# Antibody Fv designs against the BRCT domain of yeast replication factor C subunit 1

The target was the BRCT domain of *Saccharomyces cerevisiae* replication factor C subunit 1, the large subunit of the DNA clamp loader.

Target sequence: GKPNCLLGLTIVFTGVLPTLERGASEALAKRYGARVTKSISSKTSVVVLGDEAGPKKLEKIKQLKIKAIDEEGFKQLIAGMPAEGGDGEAA

Starting Fv: VH: QVQLVQSGAEVKKPGASVKVSCKASGYTFTDYEINWVRQAPRQGLEWMGMIVPEEGEARYAQKFKDRVTMTRDTSTSTVYMELSSLRSEDTAVYYCARPNGEGGNQGGLKYWGQGTLVTVSS VL: DIVMTQTPLSLSVTPGQPASISCRSSESLLDLTGNNWLYWYLHKPGQPPQLLIYLASNRASGVPDRFSGSGSGTDFTLKISRVEAEDVGVYYCMQDYLPSLTFGGGTKVEIK

Predicted complex (target, then binder):
Amino acid sequence: GKPNCLLGLTIVFTGVLPTLERGASEALAKRYGARVTKSISSKTSVVVLGDEAGPKKLEKIKQLKIKAIDEEGFKQLIAGMPAEGGDGEAA
Amino acid sequence: QVQLVQSGAEVKKPGASVKVSCKASGYTFTDYEINWVRQAPRQGLEWMGMIVPEEGEARYAQKFKDRVTMTRDTSTSTVYMELSSLRSEDTAVYYCARPNGEGGNQGGLKYWGQGTLVTVSS
Amino acid sequence: DIVMTQTPLSLSVTPGQPASISCRSSESLLDLTGNNWLYWYLHKPGQPPQLLIYLASNRASGVPDRFSGSGSGTDFTLKISRVEAEDVGVYYCMQDYLPSLTFGGGTKVEIK
């Protein structure tokens, strides 16, 4: 991925992502310059949604009009971040 | 009332730098990003980047990332855009703009400065 | 970057007649909440751009109801139900998906 491609973005991860564990996804975001927070607020730039995100968090995302993308969208946002070829399964 | 007031017109030679200011009032300065958009003569609108005033972090369009620096001074509620290594094609009106609070924090750009003409000529 | 393509490049309209402007994005602007991150602006000479439509279909405050936006995904339309003299200018679509903003090339609207 390009250095600092996420600079200026505040990202929240919620729900269960298909391949990235929470710590790994947050570390990736921070490595490329994002601020990662646990709470959704008016300062949140984008939410990366996984399965089973709580209904109150989903309602807050809609109320605050925050962009929501999935894990694949997050990987594409980093641009050039390789998905490991034979490693499509969670460990 | 939200207001963005920019510094005055500038005339520069190729190779020089320009620093345009944008003073915000009528709202809490650190609550909203400030975007910079320019328009060259007979051209369309072109986004250059944005700055988050609370942290001072900026994100730039790929075209400008090696030549533009955006900064802010929270004590004066002012953002700055500096464009270096000026070329004739950088002649344009430069605007600062703030998002629309009605569409949430990431709404369209509703509040615009008056524009700053930068002319680059030999 | 997401490329925004507008058609037509220019439009001559008899006063009181409708106008329609098309905008196509190279990637979908629809997110998981059902919002399309697409905006419309009017830019008149000597003035800053004016926000008309946000999130594809919502009129900004103070914008007359003769302006409406529609579309989803990659194809969007701005309609003016009855063009008035004050509507003359260059119309731009803009995307604000991620990580950058890009504008369409503009559509000049004139009265004939």

The site included target residues Lys65 to Asp70, the region around Ser42, and Leu7, Leu9 and Leu77. Binder residues are marked VH or VL, and all others belong to the target. Numbering is sequential along each chain. All structures and binding effects came from computation rather than measurement.

## CDR-H3 and CDR-L1

The first design carried VH Asn105→His + VL Leu32→Asn + VL Trp37→Tyr. VH Asn105 had hydrogen-bonded to the Ser42 backbone, and VL Trp37 had rested on Lys65, Ile66 and Lys67. VL Leu32 had packed against Leu49, Ala68, Ile69 and Asp70, with a backbone hydrogen bond to Ala68. This variant was predicted to be a far weaker binder than the start, which remained the running best. No reliable pose emerged, and no single mutation could be blamed.

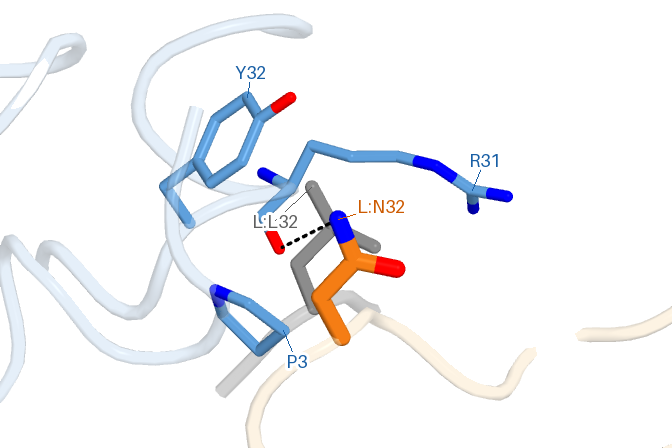
VL Leu32→Asn near target Pro3, Arg31 and Tyr32, with the old binder overlaid on the new pose (old side chain gray, new orange, target residues blue). Throughout, dashed lines are the polar contacts of just the one model drawn; the text goes by what most predictions agree on, which may be fewer bonds.

VH Asn105→Gly alone removed the side chain bonded to Ser42. Introduced into this binder, it was probably a setback for predicted binding. Glycine made no lasting contact, and VH Gln106 lost its hydrogen bonds to the Thr44 and Ser45 backbones, suggesting that asparagine steadied the starting loop.

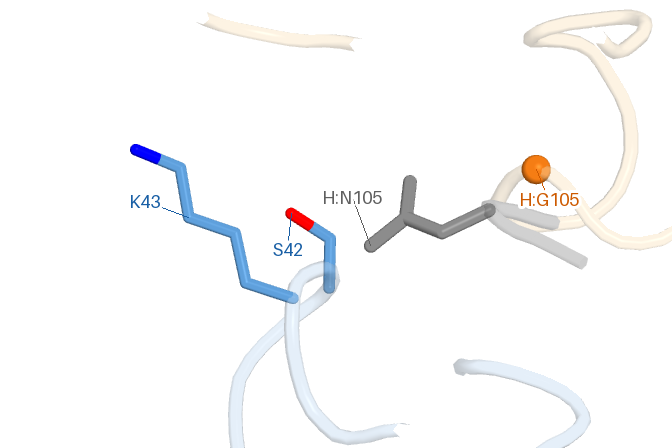
VH Asn105→Gly beside target Ser42 and Lys43.

VH Asn105→Leu replaced the same amide with a similarly sized nonpolar group. Under this mutation, predicted affinity went down. The pose was uncertain, but leucine's inability to form the side-chain bond to Ser42 was a plausible cause.

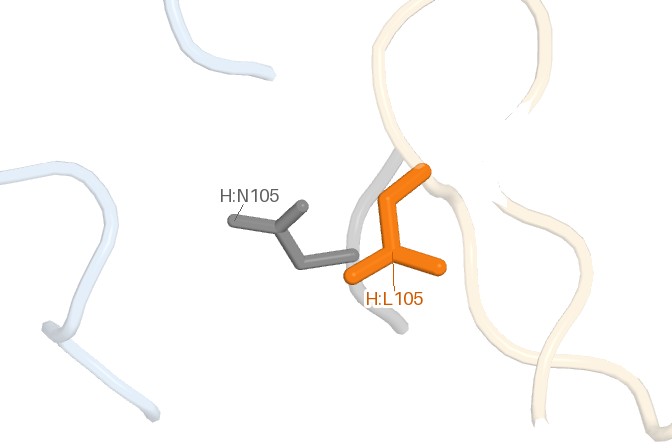
VH Asn105→Leu, with the old binder overlaid on the new pose and no target residue close enough to draw.

VH Gln106→Arg + VL Asp31→Arg changed residues that hydrogen-bonded to target backbone, the glutamine at Thr44 and Ser45 and the aspartate at Ala68. Once both were introduced, the Fv became a far weaker binder in the prediction. It could not be placed with confidence, though two bulky positive side chains may have suited this lysine-rich surface poorly.

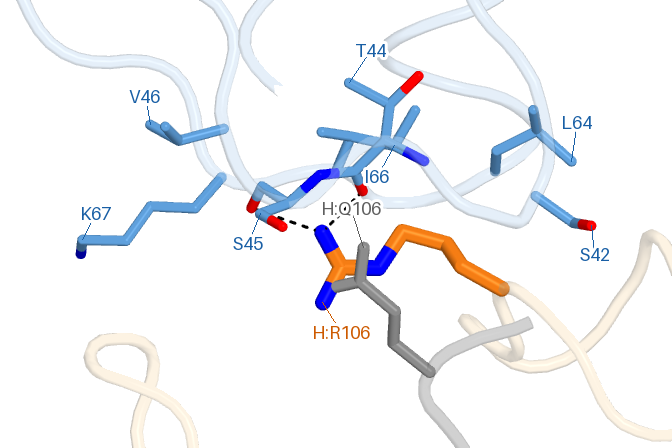
VH Gln106→Arg with target Ser42, Thr44, Ser45 and Lys67.

VL Asp31→Glu lengthened the acid bonded to Ala68. This variant seemed, in the model, to bind about as strongly as the running best, so the starting design stayed. Glutamate kept the bond and leaned on Lys67, perhaps offsetting the loss of the VH Gln106 hydrogen bonds.

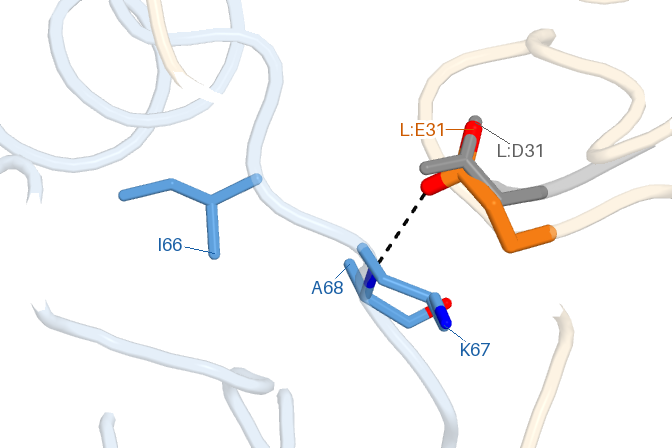
VL Asp31→Glu with target Ile66, Lys67 and Ala68.

## CDR-L3 and the interface rim

VH Tyr32→His + VL Ser100→Arg altered two residues with no stable target contact. This variant was predicted to be a stronger binder and became the running best. Neither new residue made a lasting contact, while VH Gln106 lost its hydrogen bonds and VL Leu98 left Leu9. The contacts did not explain the gain.

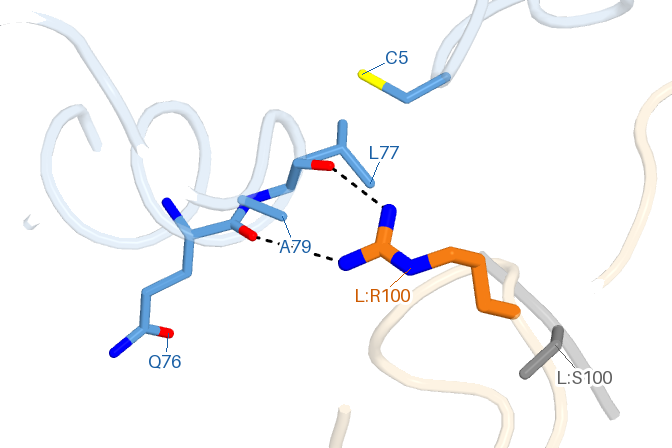
VL Ser100→Arg near target Cys5, Gln76, Leu77 and Ala79.

Next came VH Asn105→Gly + VL Asp96→Asn. VH Asn105 no longer held the target, whereas VL Asp96 met Lys67 through a salt bridge and a backbone hydrogen bond. Introduced together, the mutations were neutral for predicted binding and were not kept. VL Asn96 retained only the backbone bond, so the salt bridge may have been dispensable, or offset by new VH contacts. Glycine probably mattered less with the Ser42 bond already gone.

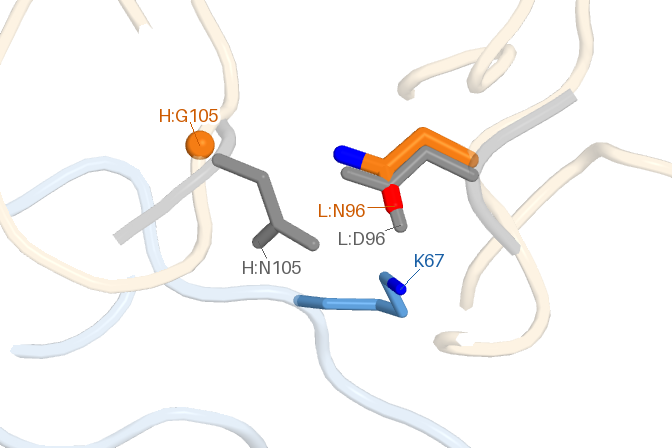
VL Asp96→Asn + VH Asn105→Gly with target Lys67.

VL Pro99→Leu + VL Arg100→Thr replaced a proline resting on Leu77 and an arginine without a steady partner. Under this pair, computed affinity held steady, and the running best stood. Leucine reached both Leu9 and Leu77, but VH Arg59 left Leu9, possibly an even trade.

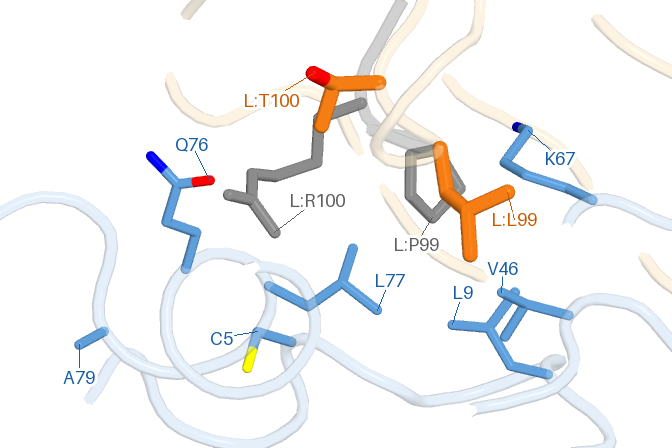
VL Pro99→Leu + VL Arg100→Thr with target Leu9, Val46, Gln76 and Leu77.

## Around the Lys67 to Ile69 strand

In VH Val52→Thr + VL Asp31→Glu + VL Tyr97→Gln, the valine had touched Gly8 and the aspartate had bonded to Ala68. The tyrosine had covered Ile69 while its backbone bonded to Lys67. Once these were introduced, the Fv became a far weaker binder in the model. The pose shifted, and although threonine and glutamate kept their predecessors' contacts, glutamine only grazed Lys67. Since VL Asp31→Glu had been neutral earlier, losing the aromatic ring was the likeliest cause, though it was not tested alone.

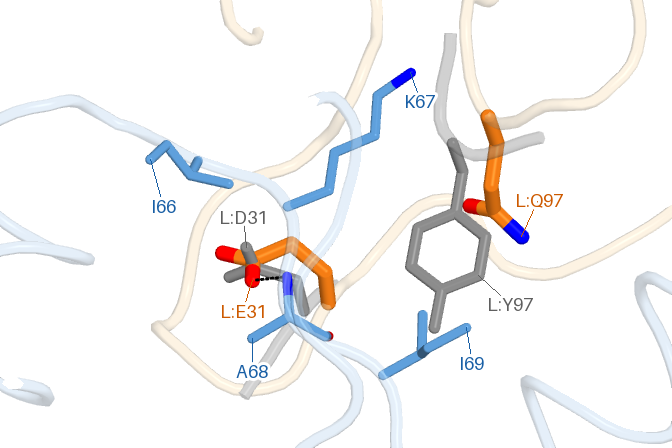
VL Asp31→Glu + VL Tyr97→Gln along target Ile66 to Ile69.

VL Leu32→Trp enlarged the residue nestled among Leu49, Ala68, Ile69 and Asp70. This variant appeared in the prediction to bind less strongly than the running best. Tryptophan kept Leu49 and the Ala68 backbone bond but turned toward Leu58, Ile61 and Lys62 as the pose moved. It was probably too large for leucine's niche.

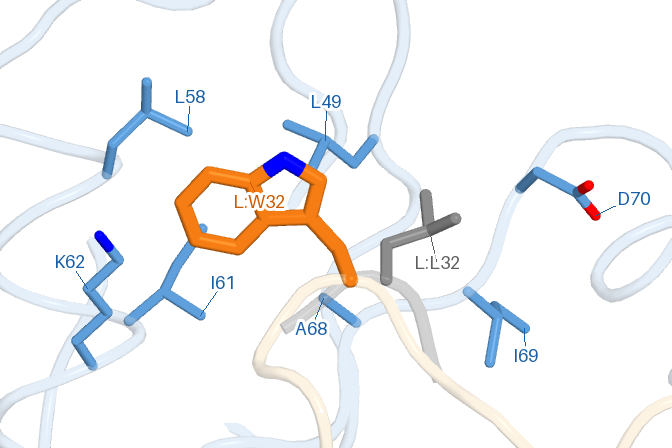
VL Leu32→Trp among target Leu49, Leu58, Ile61, Lys62 and Ala68.

VL Trp37→Tyr exchanged the ring lying on Ile66 and Lys67. The variant was essentially no different from the running best in predicted binding and was set aside. Tyrosine lost Ile66 but stayed on Lys67 and hydrogen-bonded to its backbone, which may have compensated.

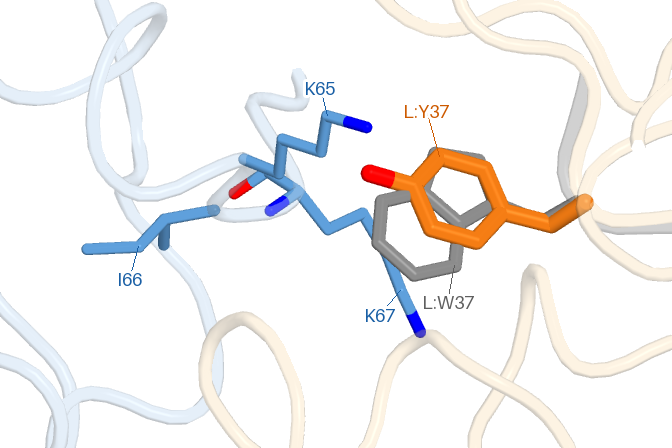
VL Trp37→Tyr against target Lys65, Ile66 and Lys67.

VL Tyr97→Phe removed the hydroxyl from the ring on Ile69. Introduced into this binder, it was an improvement for predicted binding and was carried forward. Phenylalanine preserved the Ile69 packing and the backbone bond to Lys67, and VH Gln62 gained a hydrogen bond to Lys2. That bond had also appeared in weaker designs, so a less polar ring beside isoleucine seemed the better explanation.

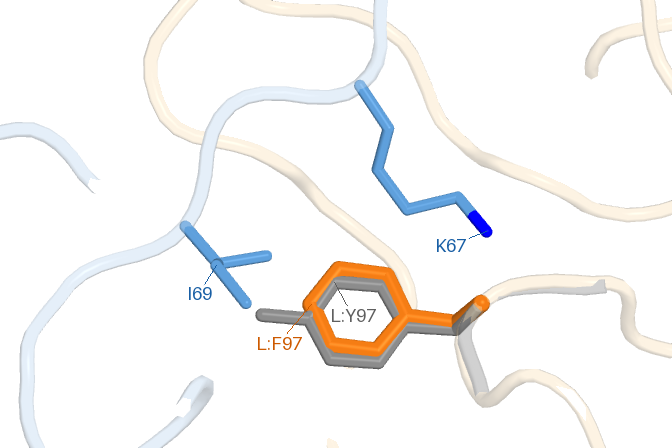
VL Tyr97→Phe with target Lys67 and Ile69.

## Around CDR-H2 and CDR-H3

The next design carried VH Glu57→Lys + VH Glu102→Asp + VH Asn105→Gly. VH Glu57 had touched Leu7 and bonded to the Gly8 backbone, VH Glu102 had no steady partner, and VH Asn105 had brushed Thr44, Ser45, Leu64 and Lys65. Under these mutations, predicted affinity went up, giving a new running best. Lysine lost the Gly8 bond but stayed on Leu7, joined by VH Met50 and VH Val52. Aspartate made no stable contact, and glycine skimmed Leu64 to Ile66. Fuller burial of Leu7 may have helped, but no single mutation could be credited.

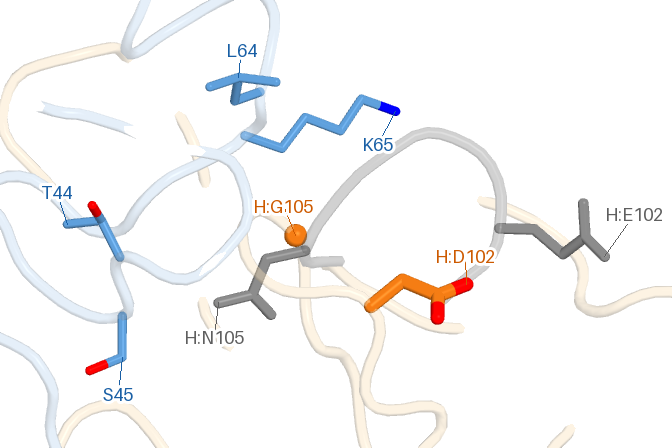
VH Asn105→Gly + VH Glu102→Asp near target Thr44, Ser45, Leu64 and Lys65.

VH Met50→Asp + VL Trp37→Ile + VL Arg100→Tyr replaced the methionine on Leu7, the tryptophan on Ile66 and Lys67, and an arginine lacking stable contact. Once they were introduced, the Fv was predicted to become a far weaker binder. No dependable pose was found. A charge beside Leu7 and the loss of a broad ring were both plausible causes.

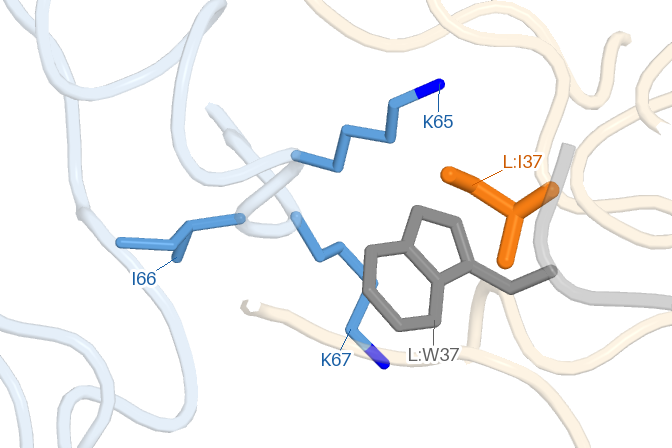
VL Trp37→Ile with target Lys65, Ile66 and Lys67.

VH Glu54→Ala + VH Gly105→Glu changed an acid now salt-bridged to Arg35 and the glycine skimming Leu64 to Ile66. In the model, this variant seemed to bind about as strongly as the running best, and it was not adopted. Neither new residue held the target, but fresh CDR-H3 contacts with Ser42 and Leu64 may have balanced the lost bridge.

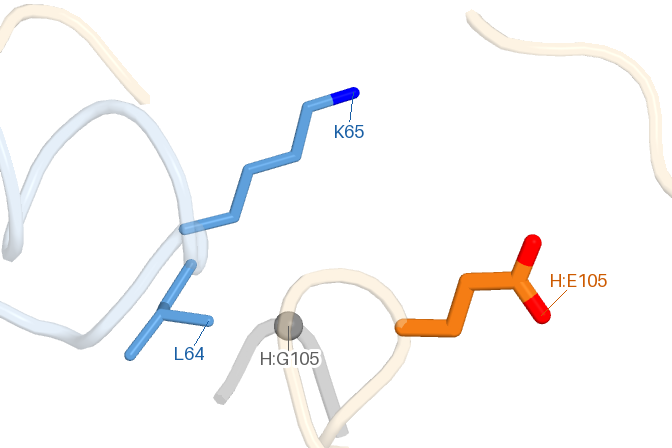
VH Gly105→Glu near target Leu64 and Lys65.

VH Gly103→Met added a side chain where there had been no lasting contact. The variant was much the same as the running best in predicted binding and did not replace it. Methionine only brushed Ser42, Leu64 and Lys65, probably too lightly to matter.

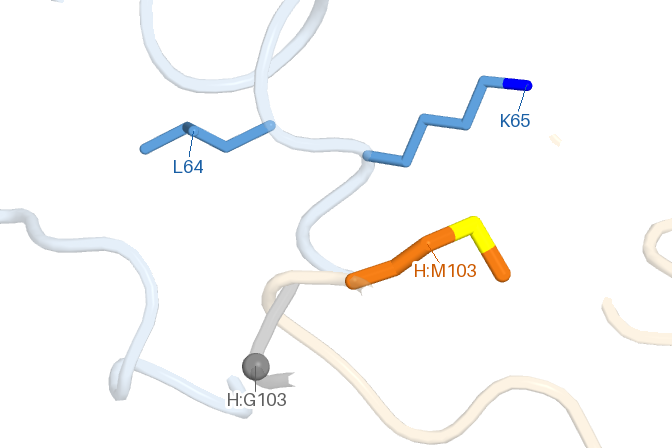
VH Gly103→Met near target Leu64 and Lys65, with the old binder overlaid on the new pose.

## The whole interface

The best design overall carried VH Tyr32→His + VH Glu57→Lys + VH Glu102→Asp + VH Asn105→Gly + VL Tyr97→Phe + VL Ser100→Arg. It had a confidently modelled interface and was predicted to bind far more strongly than the start.

Final Fv: VH: QVQLVQSGAEVKKPGASVKVSCKASGYTFTDHEINWVRQAPRQGLEWMGMIVPEEGKARYAQKFKDRVTMTRDTSTSTVYMELSSLRSEDTAVYYCARPNGDGGGQGGLKYWGQGTLVTVSS VL: DIVMTQTPLSLSVTPGQPASISCRSSESLLDLTGNNWLYWYLHKPGQPPQLLIYLASNRASGVPDRFSGSGSGTDFTLKISRVEAEDVGVYYCMQDFLPRLTFGGGTKVEIK

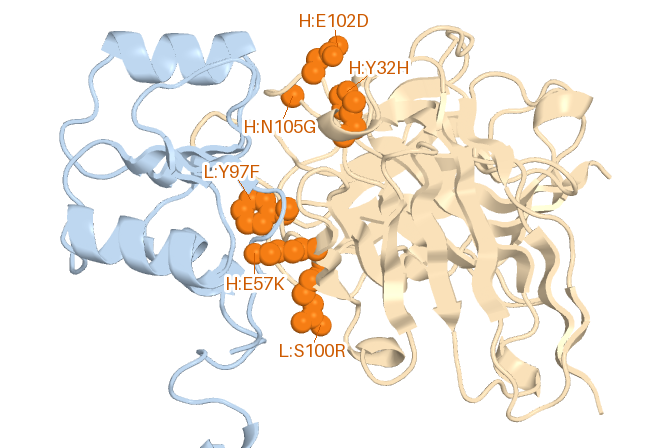
The final complex, with the target pale blue, the binder pale orange and side chains that differ from the start as orange spheres.

The predictions favored a VL grip on the target's Lys67 to Ile69 strand, built from backbone hydrogen bonds and well-fitted nonpolar groups. That meant leucine at VL 32, an aromatic ring at VL 97 (preferably phenylalanine), tryptophan or tyrosine at VL 37, and either acid at VL 31. In the best design, VH Met50, VH Val52, VH Lys57 and VH Arg59 also surrounded Leu7, while VL Leu98 and VL Pro99 covered Leu77 and Leu9. CDR-H3 tolerated more variety once VH Asn105 no longer bonded to Ser42.

The predictions argued against tryptophan at VL 32 and against removing that Ser42 bond where it existed. On the less direct evidence of combined mutations, they also disfavored arginines at VL 31 and VH 106, polar replacements at VL 32, VL 97 and VH 50, and loss of the ring at VL 37.